# Nanobody mutations against a DUF3658 domain-containing protein

The target is a DUF3658 domain-containing protein.

Target sequence: MTGTGPSDVELSAIDAFITAAVDTQWQKVALLIARALTDEQLNLADVQDATDHIAQRIACLVRSGRLEAAGDVSDWRHSEVRLAAHSPHAR

Starting nanobody, numbered sequentially along the chain: DVQLVESGGGLVQAGGSLRLSCAASGFTSGDYGMYWGRQAPGKGREWVSDIDYSGEFIYYASSVKGRFTISRDNAKNTLYLQMNNLKPEDTALYYCVKVFLDSSKIMQVVWGQGTQVTVSS

Folding the sequences together gives this model.
Amino acid sequence: MTGTGPSDVELSAIDAFITAAVDTQWQKVALLIARALTDEQLNLADVQDATDHIAQRIACLVRSGRLEAAGDVSDWRHSEVRLAAHSPHAR
Amino acid sequence: DVQLVESGGGLVQAGGSLRLSCAASGFTSGDYGMYWGRQAPGKGREWVSDIDYSGEFIYYASSVKGRFTISRDNAKNTLYLQMNNLKPEDTALYYCVKVFLDSSKIMQVVWGQGTQVTVSS
Repeated sequence: MTGTGPSDVELSAIDAFITAAVDTQWQKVALLIARALTDEQLNLADVQDATDHIAQRIACLVRSGRLEAAGDVSDWRHSEVRLAAHSPHAR
Repeated sequence: DVQLVESGGGLVQAGGSLRLSCAASGFTSGDYGMYWGRQAPGKGREWVSDIDYSGEFIYYASSVKGRFTISRDNAKNTLYLQMNNLKPEDTALYYCVKVFLDSSKIMQVVWGQGTQVTVSS
């Protein structure tokens, strides 16, 4: 059975969106999710449970060290993220 | 029942300034924040800037950073966008968006109808 969840390509697009949407300023996870849901280029209209999938990708990026979290990132209603201090933004 | 009404748009010459307002009404228990988006003629919607309910977390699209300033007045339940050094590329319908939880704890995103900004060269 093919589920309606995101493909590996869609997961990569969500990760790219999140990474491009953050910088060193703290950003509310709820607002970041809302931006992704409404982004026409990302176009998640065909993705079932897109809110949960976006939240999971944010949490994955925190676990991998790409993002920092304030609060419990598994609780997207009450957490914030930013680009991790070890971001490769310096040349 | 959440309603958003934008105002303050108009015709302005390049280099000019406008200040947009978005009056929000209706009760929400889980207000996460608000943002401004815009839609140029024949183009898709573009996110411009967002601000959380406390005003602490503010972020801008690179195309407007340094020229636009978002703010909110929670006593008046109103969101603002100060737009300086306007360019013809800023011509668009500007709309505000509110992000909140409904009574079932589901994220809701509500749009206003927008206010037109036209920047002439």

Nothing here is measured in an experiment; all structures and binding effects are computational predictions.

## K105G

Q: Binder K105, in CDR3, hydrogen-bonds through its backbone to target R77. Would you expect K105G to loosen the binder's hold?

A: No, it is predicted to tighten it, and this design becomes the parent. G105 only grazes R77, so the contacts do not explain the gain. Glycine may let the loop settle more comfortably.

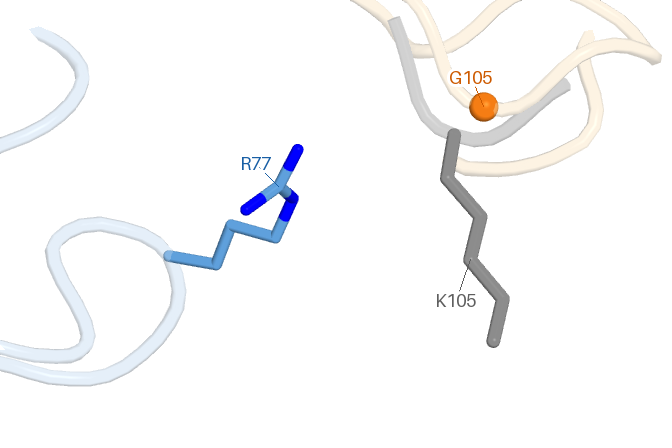
K105G beside target R77, with the old side chain gray, the new one orange and target residues blue. Only one of the repeated predictions is pictured each time, with dashes for its possible hydrogen bonds; only those that persist from model to model count as bonds in the text.

## Y32D and G33Q

Q: In CDR1, Y32 rests against target A30, W76 and R77, while G33 brushes target L31. What's the verdict on Y32D with G33Q?

A: Unfavourable, with far weaker predicted binding, so the parent stays. Q33 packs against L31, but D32 has no lasting contact. Lost aromatic packing and crowding at position 33 could both contribute.

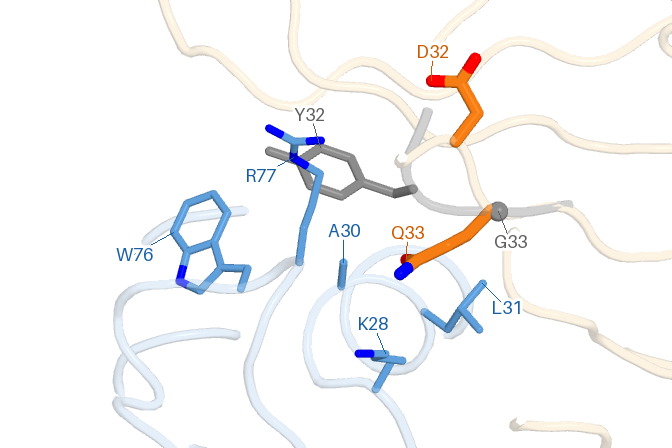
Y32D and G33Q with target K28, A30, L31, W76 and R77.

## Y59T

Q: In CDR2, Y59 hydrogen-bonds to target A21 and D23 and lies against Q25 and Q27. Does Y59T damage binding?

A: It doesn't; predicted binding is about the same, and the parent is kept. T59 retains only the Q27 contact, suggesting that the tyrosine's hydrogen bonds bring little net benefit.

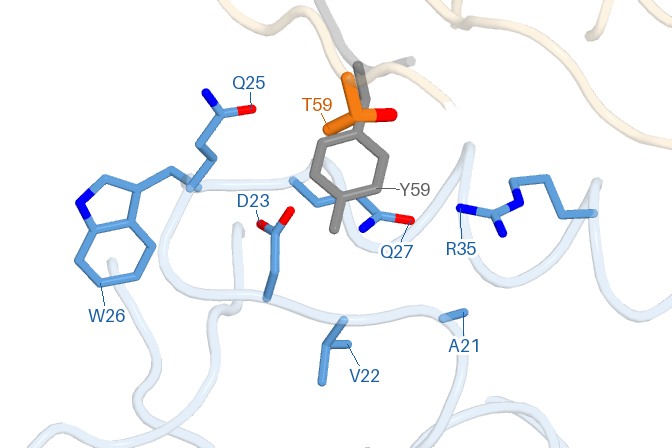
Y59T with target A21, D23, Q25 and Q27.

## D50R and V99L

Q: D50 in CDR2 touches target L31, and V99 in CDR3 touches target L31 and A34. Is the binder improved by D50R with V99L?

A: It appears not; predicted binding worsens greatly, and the parent stands. No reliable bound arrangement emerges. The larger side chains may crowd L31, though neither can be blamed alone.

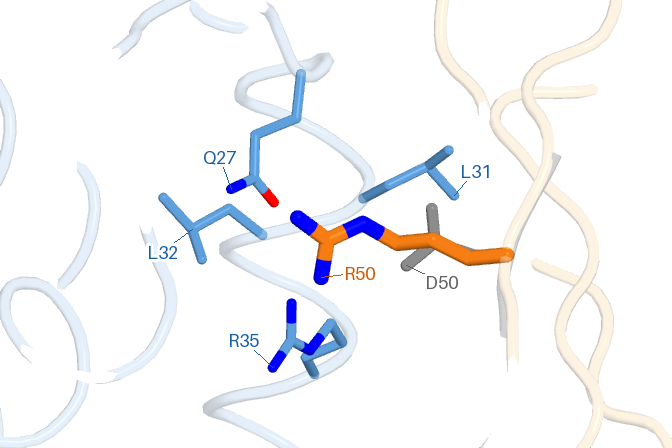
D50R overlaid on the parent's pose, with target Q27, L31, L32 and R35.

## Y59K

Q: Binder Y59 hydrogen-bonds to the target's A21 backbone and acidic D23. Would you expect Y59K to loosen the hold?

A: No, the modelled hold is essentially unchanged, and the parent remains. K59 keeps the A21 bond and forms a salt bridge with D23, but repulsion from nearby target R35 may offset that attraction.

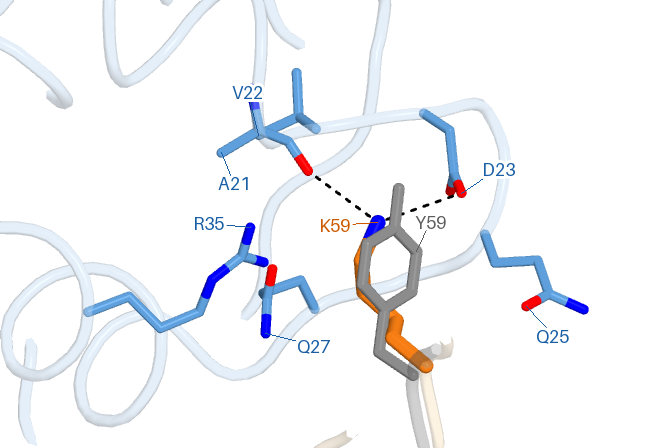
Y59K with target A21, D23, Q27 and R35.

## D52V

Q: D52, in CDR2, sits against target K28. What's the verdict on D52V?

A: Unfavourable: computed binding weakens, and the mutation is dropped. V52 still touches K28, while binder Y59 loses a hydrogen bond and packing with target D23. An acid probably suits the neighbouring lysine better than a nonpolar group does.

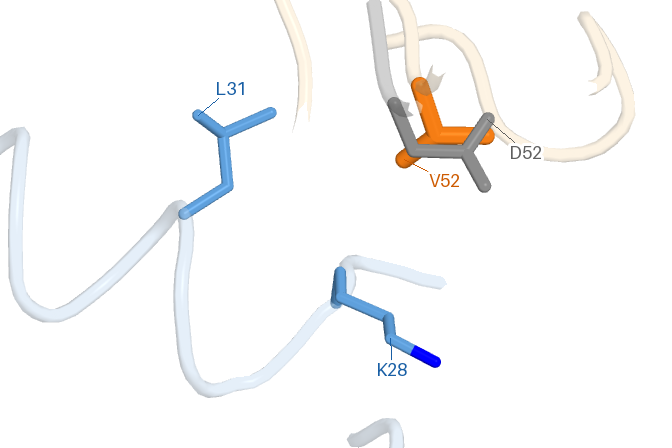
D52V with target K28 and L31.

## D50M

Q: Binder D50 leans on L31 in a target helix. Can you assess whether D50M damages binding?

A: It does; predicted binding suffers, so the parent stays. M50 reaches target L31 and R35, but binder Y59 loses its bond to target A21, and binder M107 leaves target A30. The longer side chain may unsettle the surrounding fit.

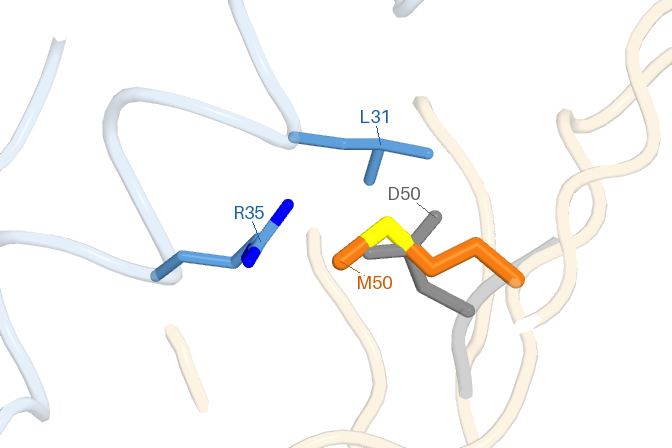
D50M with target L31 and R35.

## I51V and Y59D

Q: In CDR2, I51 skims target L31, while Y59 contacts target A21, D23, Q25 and Q27. Is the binder improved by I51V with Y59D?

A: It appears not; predicted binding hardly changes, and neither mutation is kept. V51 still skims L31, D59 only brushes Q27, and binder Y35 gains packing against target A34. Position 59 again seems tolerant.

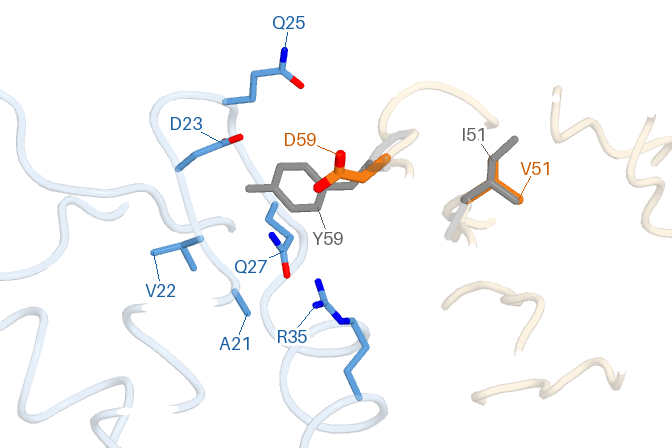
I51V and Y59D with target A21, D23, Q25 and Q27.

## G33V and D52Y

Q: Binder G33 lightly touches target L31, and binder D52 meets target K28. Would you expect G33V with D52Y to loosen the hold?

A: Yes, it is predicted to loosen sharply, leaving the parent in place. The binder cannot be placed with confidence. Added bulk and the loss of an acid beside K28 are both plausible causes.

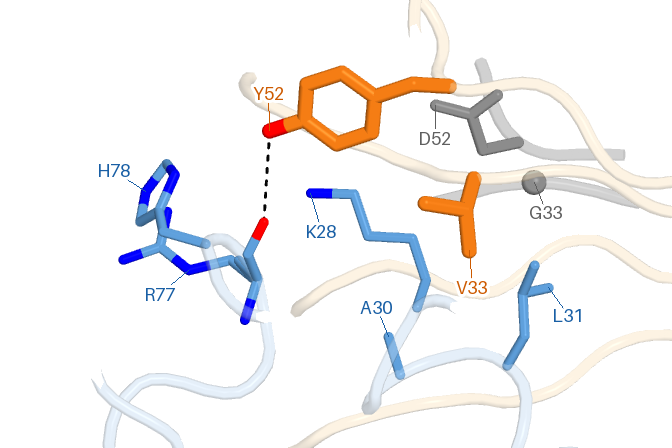
G33V and D52Y with target K28, A30, L31, R77 and H78.

## F57G

Q: F57, in CDR2, nestles against target W26, K28 and E80. What's the verdict on F57G?

A: Unfavourable, with much weaker computed binding, so the parent is retained. G57 makes no stable contact, binder D50 leaves target L31, and binder Y59 changes hydrogen-bond partners. The ring probably anchors CDR2 by covering the tryptophan and the hydrocarbon stems of its charged neighbours.

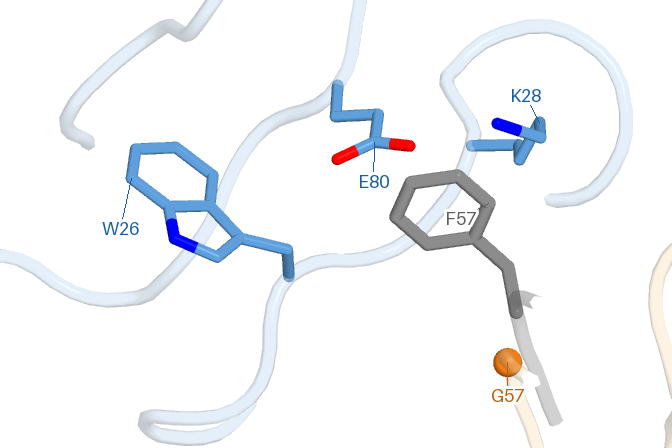
F57G with target W26, K28 and E80.

## D52K and G105Q

Q: Binder D52 lies against target K28, while binder G105 grazes target R77. Does D52K with G105Q damage binding?

A: It does; predicted binding suffers badly, and both mutations are discarded. There is no dependable model of the complex. K52 may repel K28, but the effect of replacing glycine cannot be separated out.

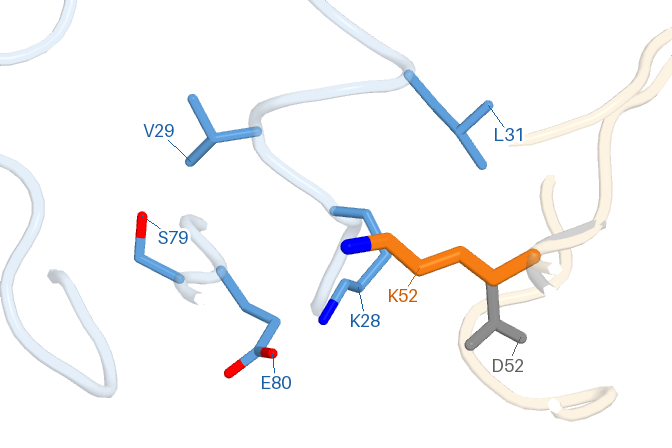
D52K overlaid on the parent's pose, with target K28, L31 and E80.

## G105Y

Q: G105, in CDR3, makes only glancing contact with target R77. Is the binder improved by G105Y?

A: It appears not; modelled binding worsens, and glycine stays. Y105 forms a backbone hydrogen bond to R77, as lysine does, while binder M107 loses target A30. A large side chain here may cost more in loop fit than the bond returns.

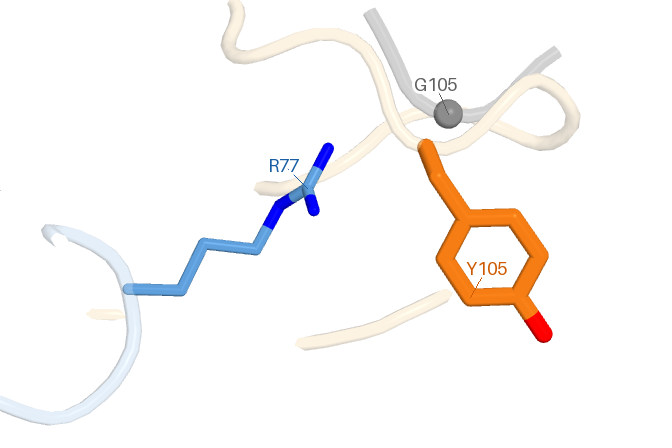
G105Y with target R77.

## G33R

Q: G33, in CDR1, just reaches target L31. Would you expect G33R to loosen the hold?

A: Yes, the predicted hold is far looser, and the parent stands. No convincing bound arrangement is found. Limited room is a likely reason, consistent with the designs carrying glutamine or valine here, and arginine may also repel target K28.

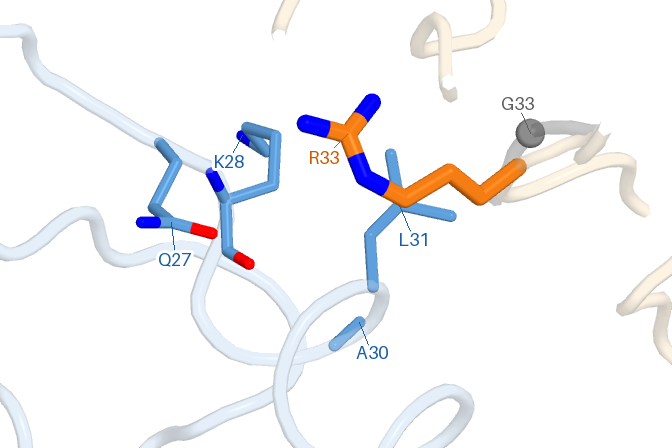
G33R overlaid on the parent's pose, with target Q27, K28, A30 and L31.

## F57L and G105N

Q: Binder F57 covers target W26, K28 and E80, and binder G105 brushes target R77. What's the verdict on F57L with G105N?

A: Unfavourable, with weaker predicted binding; neither mutation carries forward. L57 keeps W26 and E80 but misses K28, N105 bonds to R77 through its backbone, and binder M107 loses target A30. Reduced packing, a stiffer CDR3 or both may be responsible.

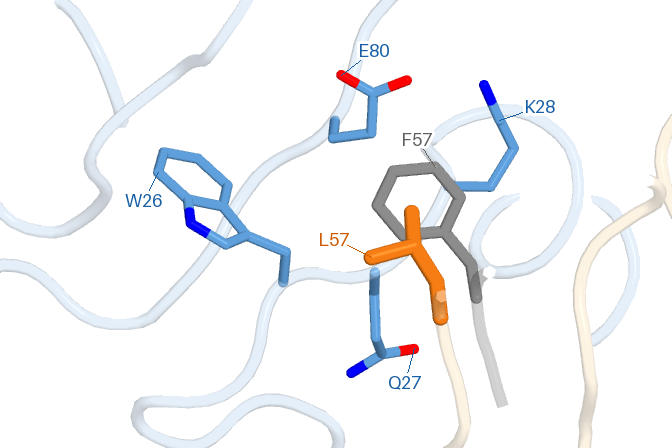
F57L with target W26, Q27, K28 and E80.

## I58K

Q: I58, in CDR2, has only marginal contact with target Q25. Can you assess whether I58K damages binding?

A: It doesn't; predicted binding improves, and this design becomes the parent. K58 makes a backbone hydrogen bond to Q25. Binder D31 and Y53 now engage target R77, and binder M107 trades target A30 for T51. Since lysine forms no salt bridge, the benefit may come from a subtle reseating of the binder.

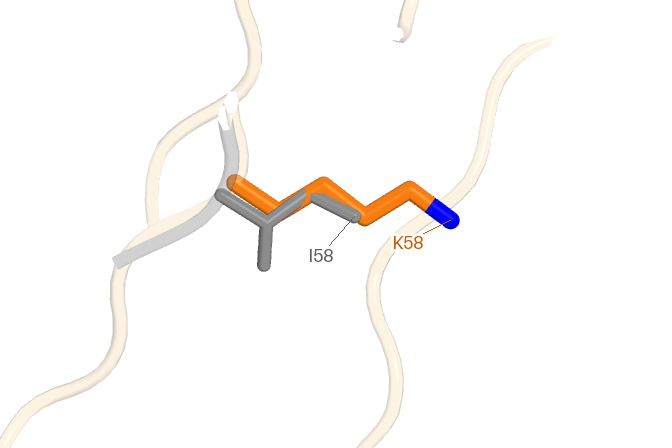
I58K, with no target residue close enough to be drawn.

## Y32F and Y59E

Q: Binder Y32 rests on target A30 and R77, while binder Y59 hydrogen-bonds to target D23 and touches Q25 and Q27. Is the binder improved by Y32F with Y59E?

A: It appears not; computed binding worsens, so the parent stays. F32 keeps both partners and adds target W76, but E59 retains only Q27. Binder K58 loses its Q25 bond, and binder D31 and Y53 release R77. Glutamate may be repelled by D23, yet aspartate is tolerated at 59 in an earlier design, so the cause is uncertain.

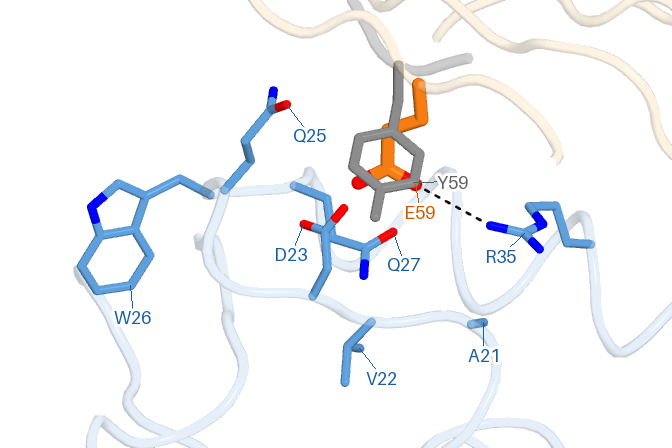
Y59E with target D23, Q25, Q27 and R35.

## D31N

Q: D31, in CDR1, hydrogen-bonds through its backbone to target R77. Would you expect D31N to loosen the hold?

A: Yes, the modelled hold loosens, and aspartate is kept. N31 has no persistent contact and binder Y53 leaves R77, although binder G105 gains a backbone bond to it. The negative charge may help draw CDR1 toward the arginine.

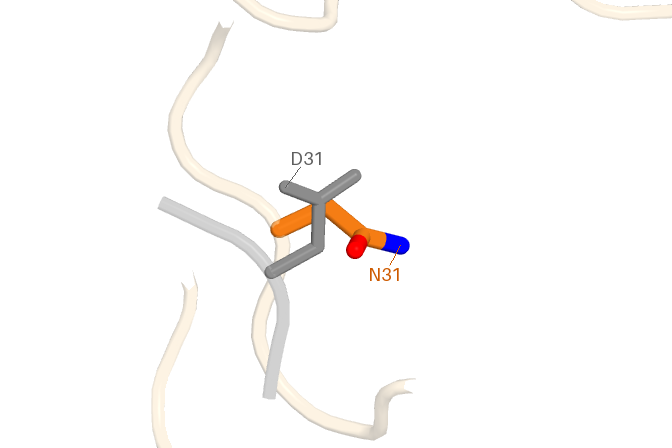
D31N, with no target residue near enough to appear.

## G30E and Y32L

Q: In CDR1, G30 has no regular target partner, and Y32 lies against target A30 and R77. What's the verdict on G30E with Y32L?

A: Favourable: predicted binding improves, making this design the parent. E30 hydrogen-bonds to target H78, and L32 keeps A30, which binder M107 regains while leaving target T51. R77 now meets binder L101 and G105 instead of D31 and Y53. The added polar contact and the repacking may both help, but neither mutation is tested alone.

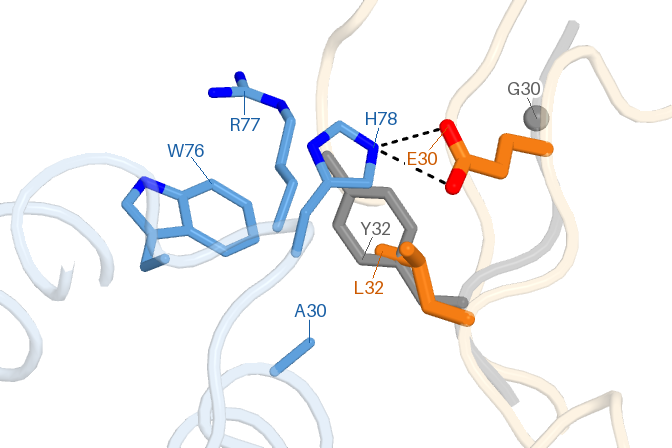
G30E and Y32L with target A30, W76, R77 and H78.

## Y35F and V99Y

Q: Y35 in CDR1 hydrogen-bonds to target T38, and V99 in CDR3 sits against target A34. Does Y35F with V99Y damage binding?

A: It does; predicted binding suffers severely, and the parent is retained. F35 lacks the hydroxyl and hardly reaches T38. Y99 touches target L31 and A34, but binder E30, L32 and D52 lose their contacts with target H78, A30 and K28, respectively. The missing bond and a bulky ring wedged against the helix may both contribute.

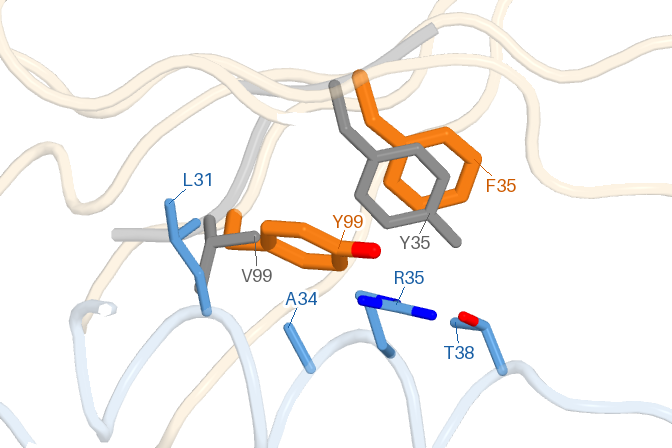
Y35F and V99Y with target L31, A34, R35 and T38.

## G30E, Y32L, I58K and K105G together

The highest-ranked design carries these four mutations. It is predicted to bind far better than the start, and its interface is modelled with confidence.

Final sequence: DVQLVESGGGLVQAGGSLRLSCAASGFTSEDLGMYWGRQAPGKGREWVSDIDYSGEFKYYASSVKGRFTISRDNAKNTLYLQMNNLKPEDTALYYCVKVFLDSSGIMQVVWGQGTQVTVSS

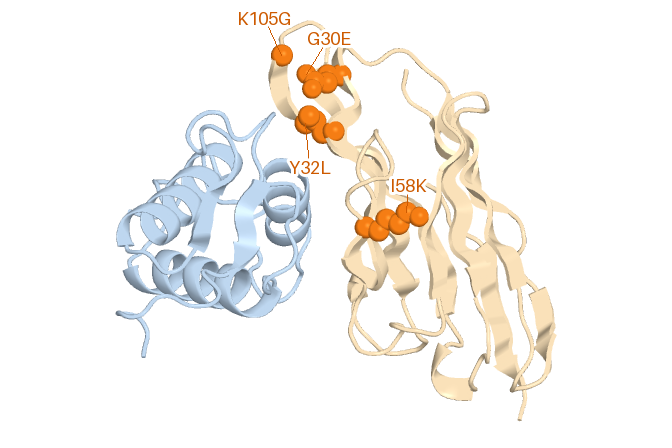
The whole final complex, with the target pale blue, the binder pale orange and side chains that differ from the start as orange spheres.

## What this target wants from a binder

The predictions favour modest nonpolar side chains against the target helix around A30 to A34, supplied by binder L32, V99 and M107. Further along, binder Y35 hydrogen-bonds to target T38. Framework W47, W111 and R45 meet target R35, T38 and E40, respectively, though their contributions are untested.

Around the target's loops, the predictions favour aromatic F57 against target W26, K28 and E80, with acidic D52 beside K28 and an acid retained at binder position 31. They also prefer lysine at binder 58, glycine at 105, and the pairing of L32 with E30, which reaches target H78. Binder position 59 accepts several side chains despite tyrosine's extensive contacts.

They disfavour enlarging binder G33 or D50, removing the ring at 57, neutralising 31 or 52, and placing bulk at 105. Larger residues at 99 also look risky, although they appear only alongside other mutations. An added contact does not ensure better predicted binding when the surrounding fit is disturbed.